The target, a PTS system protein from Mycoplasmatota or possibly one domain of it, had this sequence: MTKKDKFNLVLLTIFTFGFCWLHWHLQNKKRKNIILGKKDLNISDAKSDELISLLGGVDNIISLSAKGSKLIVEVSDKNIVNVNQIKSKKIASGIMISTSKITLIMGEQAHSYAQKFNK

The starting design, a 66-residue minibinder, had this one: SPEEEVFYFIIYLTYIAVNNLDKDKKKVKEFIKDEAAEFLEKDLPDPLSLFVIQSVYIIVEFIDNN

The predicted pose of the binder on its target:
């Protein structure tokens, strides 16, 4: 395959998947007009300690800050972060791991975690 | 618009991936993930941020398979 064919294939894959996912996500949002219960924005010490442990412990965390709906965590060793448990405990709706940063999409709770950690 | 910013960013990352298949895969994937981490610091609606994350994983898988 040429570079142009590969480029087009990747874009097609991304936008086909993204279009279907976004359409389903928007439809699901409309159906959830009734909120069964508002999520607790007050983060307990137990929730904060749980996340810190999953991030490899306080000694692995260089910085933890919120930007909008995202918690940005700079870590010393990304390989000791328990990504699978962060996903399974539904702490964030999305997680991305880069060279030294962990990005957690968690909405309004991001600022609560950052405040708790930096107090 | 934030939709346009995401669209152009995904095109940029895809271009980098396709044009660096002859390079060290680990270094290219790290570069792409680091660029996306910086982009995700923007104040984006959550669906767009999740779309960026999913797009990065598709691009990373493409690199691994090529």
């Amino acid at each position: 395959m040429t570079k142009k064919d590969k480029f087009n294939l990747v874009l097609l894959t991304i936008f086909t998947f993204g279009f279907c996912w976004l359409h389903w996500h928007l439809q699901n949002k409309k159906r959830k007009n009734i909120i069964l219960g508002k999520k607790d924005l007050n983060i307990s010490d137990a929730k904060s300690d749980e996340l810190i442990s999953l991030l490899g412990g306080v000694d692995n965390i260089i910085s933890l800050s919120a930007k909008g709906s995202k918690l940005i965590v700079e870590v010393s060793d990304k390989n000791i972060v328990n990504v699978n448990q962060i996903k399974s405990k539904k702490i964030a709706s999305g997680i991305m791991i880069s060279t030294s940063k962990i990005t957690l999409i968690m909405g309004e709770q991001a600022h609560s975690y950052a405040q708790k950690f930096n107090k | 618009s934030p939709e346009e910013e995401v669209f152009y960013f995904i095109i940029y990352l895809t271009y980098i991936a396709v044009n660096n298949l002859d390079k060290d895969k680990k270094k290219v994937k790290e570069f792409i993930k680091d660029e996306a981490a910086e982009f995700l610091e923007k104040d984006l609606p959550d669906p767009l941020s999740l779309f960026v994350i999913q797009s990065v994983y598709i691009i990373v898988e493409f690199i691994d398979n090529n």

The site combined a helical stretch of the target, including Phe7, Val10, Leu11, Ile14, Phe15 and Trp21, with strands and loops bearing Lys67, Ser69, Lys70, Met96, Thr99 and Ile105. The binder met it with three helices. Every structure and binding effect described here was computed, not measured. Each mutant was made from the best design so far, called the reference, and compared with it. Replacements always refer to the binder.

If leucine were put in place of Ala36, glutamine of Asp46, histidine of Phe51 and valine of Asn66, binding would probably be severely compromised. No reliable complex emerged. Asp46 had hydrogen-bonded to the target's Ser69, and Phe51 had rested on its Ile14, Phe15 and Gly18. Polar histidine may have suited that oily patch poorly, but the four replacements could not be separated.

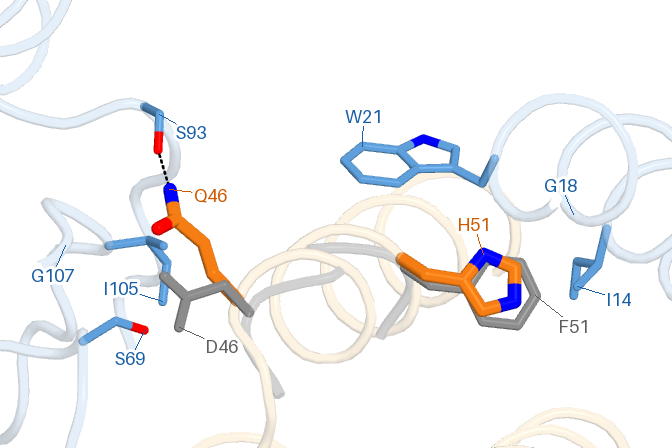
Glutamine for Asp46 and histidine for Phe51 near Ile14, Gly18, Ser69 and Ile105, with old side chains gray, new ones orange and target residues blue. Each close-up shows one of several predicted models, with close polar atoms joined by dashes; a bond that most other predictions lack is treated as absent in the text.

All told, the mutant with alanine in place of Phe7, aspartate of Asn19, asparagine of Glu30 and serine of Ala37 was predicted to bind more strongly. Asp19 formed a salt bridge with the target's Lys3, a possible source of the gain. Ala7 only grazed the target's Phe15, where the old ring had packed, while Asn30 and Ser37 stayed marginal. All four entered the reference.

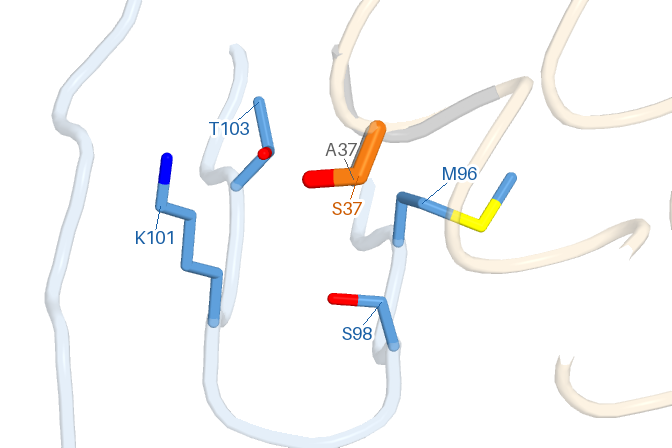
Serine for Ala37 near the target's Met96, Ser98, Lys101 and Thr103.

It seemed from the prediction that lysine in place of Tyr15, valine of Ile16 and glutamate of Pro47 were together inconsequential for binding. Position 47 traded contact with the target's His25 for Leu22 and a salt bridge to Lys29, but the Asp19 bridge disappeared, perhaps cancelling any benefit. Positions 15 and 16 made little or no contact. The reference stood.

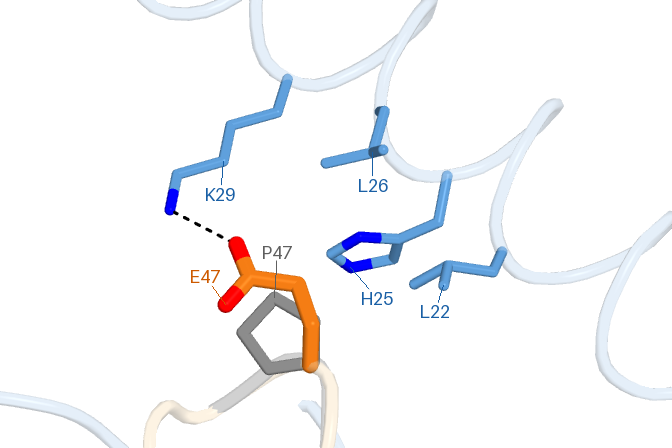
Glutamate for Pro47 near the target's Leu22, His25, Leu26 and Lys29.

Judged against the reference, the mutant with methionine in place of Thr14, phenylalanine of Tyr15, isoleucine of Asp34 and tyrosine of Pro47 had a far looser predicted hold. It could not be placed with confidence. Isoleucine could not have reproduced the hydrogen bonds from Asp34 to the target's Thr99, and methionine may have crowded Thr14's seat among the target's Phe7, Val10 and Leu11.

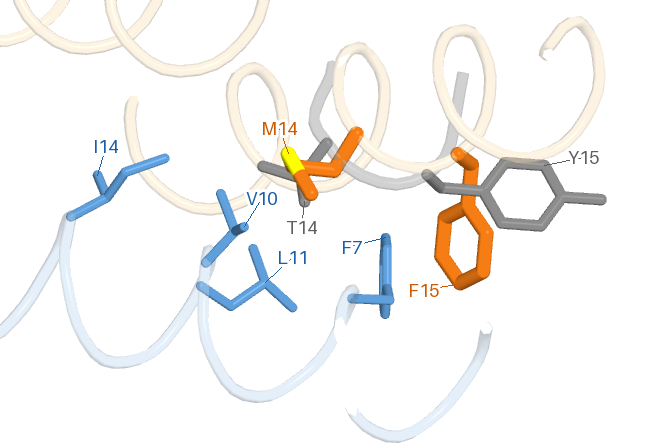
Methionine for Thr14 and phenylalanine for Tyr15 near the target's Phe7, Val10, Leu11 and Ile14.

With alanine in place of Leu50 and glutamine of Asn66, binding would probably be compromised. Leucine had reached the target's Trp21, His25, Ser93 and Ile105, spanning helix and strands, whereas alanine kept only Trp21. That loss apparently outweighed a new hydrogen bond from Gln66 to the target's Lys6.

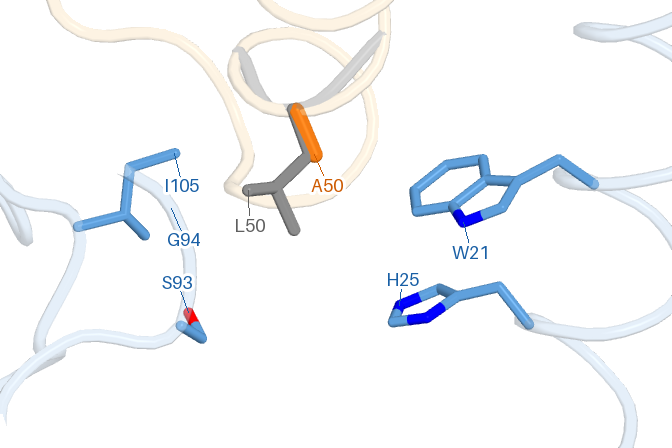
Alanine for Leu50 near the target's Trp21, His25, Ser93 and Ile105.

Overall, the mutant with glutamate in place of Ala7 and threonine of Glu41 bound more weakly in the prediction. Glu41 had formed salt bridges with the target's Lys67 and Lys101, and the short, neutral threonine instead touched Ile72. Glu7 brought a charge against the target's nonpolar Phe15. Either could have been costly.

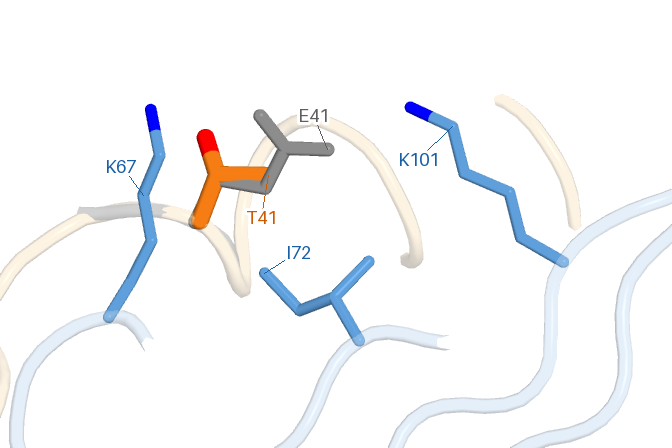
Threonine for Glu41 near the target's Lys67, Ile72 and Lys101.

Leucine in place of Thr14 and tyrosine of Lys33 appeared unfavorable to predicted binding. Leu14 kept threonine's partners, and Tyr33 added the target's Met96 to Ser98. Despite some gains elsewhere, the binder's first helix lost contacts with the target's Lys3, Lys6 and Leu11, suggesting that the added bulk had shifted it.

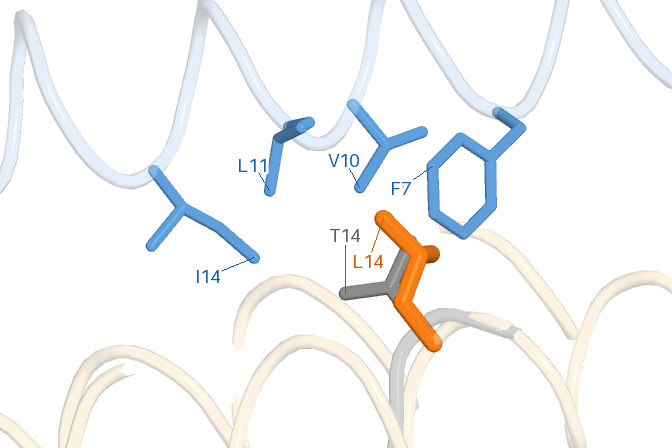
Leucine for Thr14 near the target's Phe7, Val10, Leu11 and Ile14.

Against the reference, the mutant with lysine in place of Tyr15, proline of Lys27 and glutamate of Tyr57 had a firmer predicted hold. The contacts did not explain why. Lys15 and Pro27 contributed little directly, Glu57 gave up tyrosine's hydrogen bond to the backbone of the target's Ile95, and the Asp19 bridge lapsed, although the binder's Gln54 gained the target's Trp21. All three were carried forward.

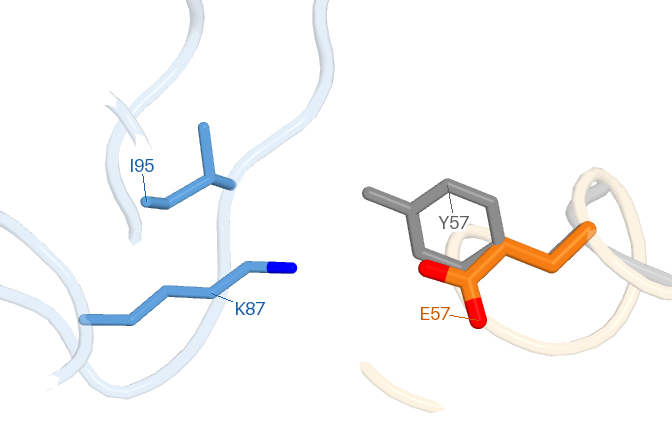
Glutamate for Tyr57 near the target's Lys87 and Ile95.

If leucine stood in place of Ser37, methionine of Leu50 and valine of Ile53, binding would probably be greatly impaired. Ile53 had covered the target's Gly94, Ile95, Met96 and Ile105, but the shorter valine reached only Met96. Met50 exchanged the target's His25 for Ser93. Leu37 made fuller contact around the target's Met96 and Thr103, yet may have wedged the surfaces apart.

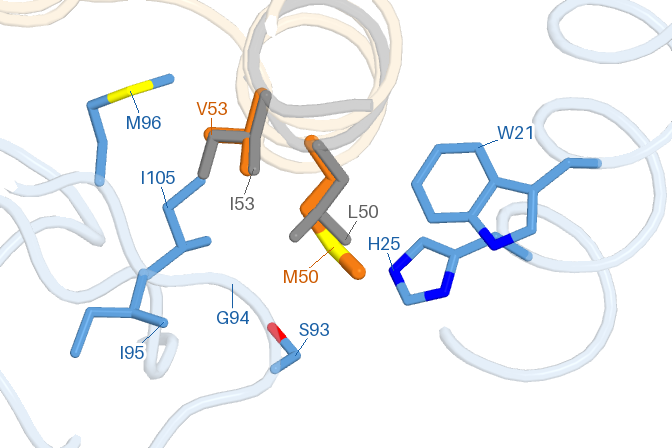
Methionine for Leu50 and valine for Ile53 near the target's Trp21, Gly94, Met96 and Ile105.

On balance, the mutant with proline in place of Ser37 and asparagine of Asp43 was predicted to bind much more weakly. No trustworthy arrangement was found, though neither original residue had more than brushed the target. Proline lacks the amide hydrogen that a helix needs, and may have distorted the binder's second helix.

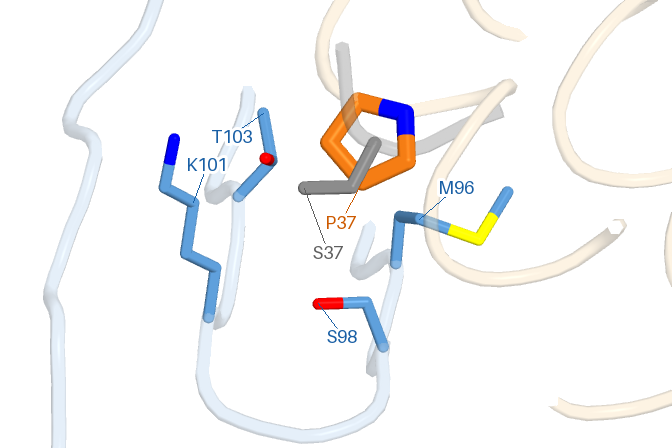
Proline for Ser37 near the target's Met96, Ser98, Lys101 and Thr103.

It seemed that phenylalanine in place of Ala7, lysine of Tyr8, alanine of Ser37 and aspartate of Ser49 were highly unfavorable to computed binding. Asp49 turned a hydrogen bond with the target's Lys70 into a salt bridge and touched Ile105, but the binder's Asp46 lost Ile105 and its Ile10 lost Phe15. The neighboring acids may have repelled each other. The other replacements, two of them reversions, added no contact.

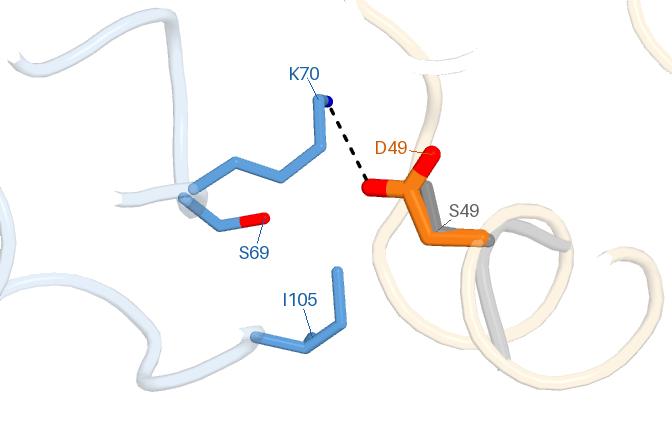
Aspartate for Ser49 near the target's Ser69, Lys70 and Ile105.

Beside the reference, the mutant with arginine in place of Lys33, isoleucine of Pro47, glutamate of Gln54 and arginine of Val56 had a much looser predicted hold. Its position on the target was unresolved. Val56 had lain against the target's Met96 and Gln54 against Trp21, so new charges on these nonpolar surfaces were plausible culprits.

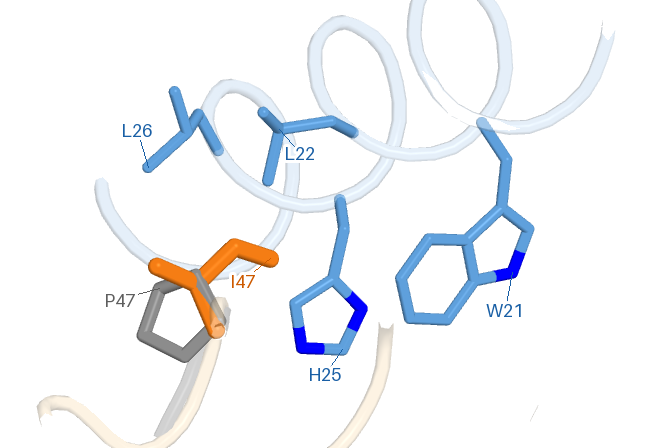
Isoleucine for Pro47 near the target's Trp21, Leu22, His25 and Leu26.

Given valine in place of Ile11, isoleucine of Leu40, tyrosine of Gln54 and tyrosine of Phe62, binding would probably be compromised. The contacts offered little explanation. Val11 kept its partners, Ile40 added the target's Thr103, and Tyr54 spread over its Phe17, Gly18 and Trp21. Tyr62 lost the target's Lys6, and a backbone hydrogen bond to Lys70 moved along the binder.

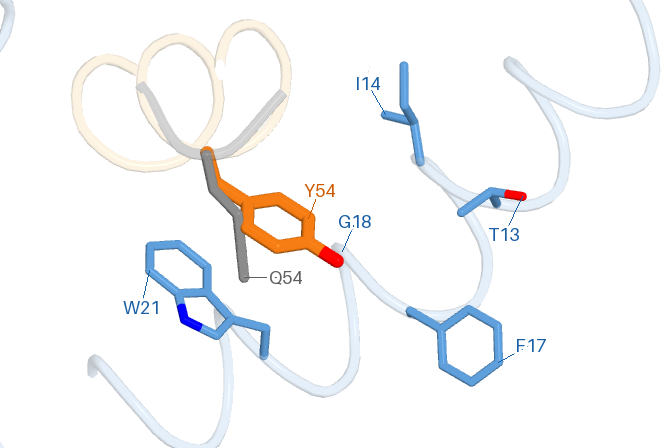
Tyrosine for Gln54 near the target's Phe17, Gly18 and Trp21.

All told, the mutant with phenylalanine in place of Ile10, isoleucine of Thr14, tyrosine of Lys15 and tryptophan of Gln54 bound far more weakly in the model. Phe10 lost the target's Ile14, the binder's new Ile14 retained only Leu11, and Tyr15 and Trp54 found no steady partner. Other first-helix contacts vanished too, as though larger side chains had lifted it away.

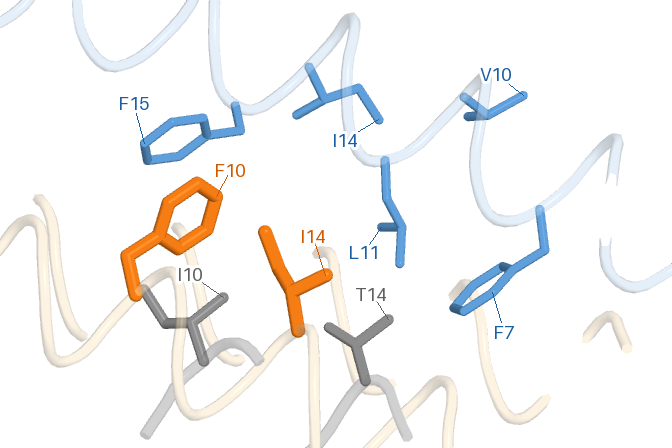
Isoleucine for Thr14 and phenylalanine for Ile10 near the target's Phe7, Val10, Leu11, Ile14 and Phe15.

Asparagine in place of Asp46, phenylalanine of Pro47, isoleucine of Leu50 and valine of Ile58 appeared strongly unfavorable to predicted binding. Asn46 preserved its contacts and Val58 added the target's Thr13. Ile50, however, exchanged the target's Trp21, His25 and Ile105 for Ser93 alone, and Phe47 withdrew from Leu26. Isoleucine branches nearer the backbone than leucine, which may have spoiled the fit.

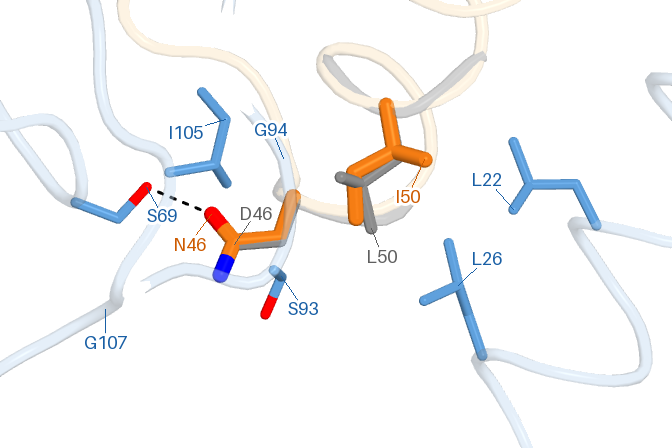
Isoleucine for Leu50 and asparagine for Asp46 near the target's Leu22, Ser69, Ser93 and Ile105.

Judged against the reference, the mutant with alanine in place of Lys33 and methionine of Phe62 had a firmer predicted hold. Ala33 still met the target's Ser98, and Met62 kept Val10 while releasing Lys6. The binder's Asn30 and Asp34 now pressed against the target's Thr99, and Asp19 made a backbone hydrogen bond with Lys3. Trimming the lysine may have let the second helix settle closer, though methionine's share was unknown. Both joined the reference.

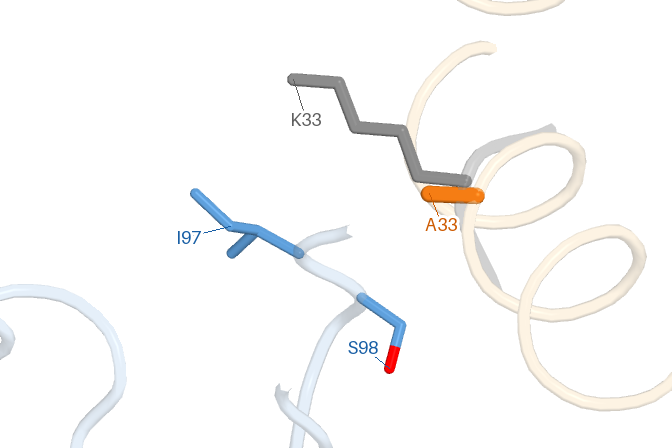
Alanine for Lys33 near the target's Ile97 and Ser98.

If proline were put in place of Lys15 and glycine of Ala33, binding would probably be badly compromised. Pro15 lost the target's Phe7, and the binder's Ala7, Ile10 and Ile11 each lost a contact. Gly33 merely skimmed the target's Ser98 and its neighbors. Both new residues tend to destabilize helices, a likely reason.

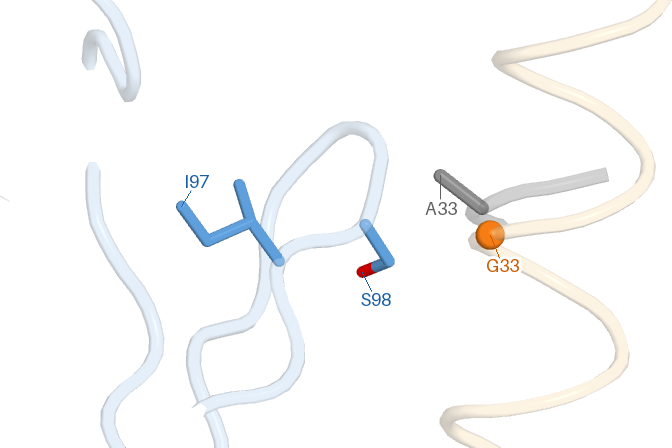
Glycine for Ala33 near the target's Ile97 and Ser98.

Overall, the mutant with methionine in place of Leu40, methionine of Ile53 and leucine of Ile58 was predicted to bind more weakly. Met53 kept isoleucine's partners and added the target's Thr103, but Met40 lost a backbone hydrogen bond to Lys70 and Leu58 lost Thr13. Flexible methionines may also have cost more to immobilize.

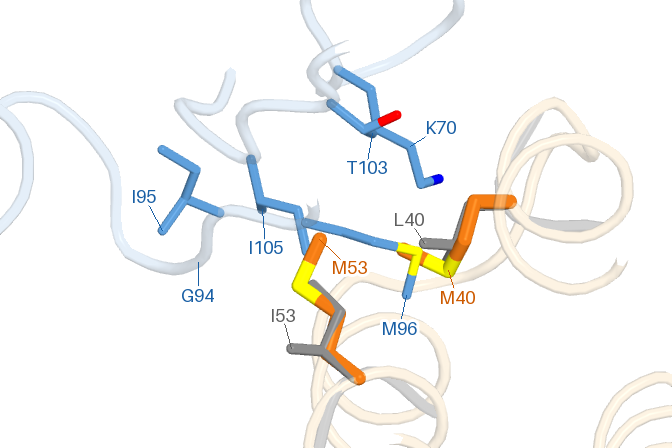
Methionine for both Ile53 and Leu40 near the target's Lys70, Met96, Thr103 and Ile105.

The best design was therefore the mutant that introduced Ala33 and Met62, which also inherited Ala7, Lys15, Asp19, Pro27, Asn30, Ser37 and Glu57. It was predicted to bind far better than the start, through a confidently modelled interface. Its sequence was: SPEEEVAYFIIYLTKIAVDNLDKDKKPVKNFIADEASEFLEKDLPDPLSLFVIQSVEIIVEMIDNN

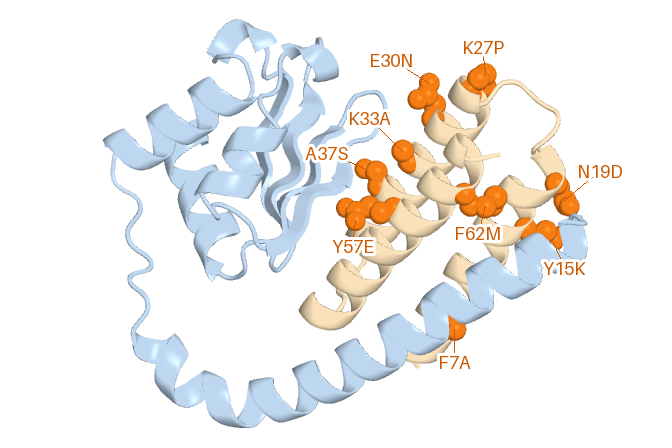
The whole final complex, with the target pale blue, the binder pale orange and side chains differing from the start as orange spheres.

The predictions favored keeping the original core and adjusting its rim, although replacements always came in groups and individual roles remained inferences. The target's helical face was best matched by the binder's nonpolar Ile10, Ile11, Phe51 and Ile58 around a compact Thr14. Leu50 spanned the target's Trp21 and Ile105, while Ile53, Leu40 and Val56 covered its Met96. Among polar groups, the favored designs kept acidic Glu41 at the target's Lys67 and Lys101, and hydrogen bonds from Asp34 to its Thr99, Asp46 to its Ser69 and Ser49 to its Lys70.

At the rim, the predictions favored small residues at binder positions 7, 33 and 37, and accepted methionine at 62. They argued against enlarging position 14, reshaping Leu50 or Ile53, putting aromatic rings at 47 or 54, pressing charges onto nonpolar patches, and introducing proline at 15 or 37 or glycine at 33. Extra contacts or a new salt bridge were not in themselves enough to improve predicted binding.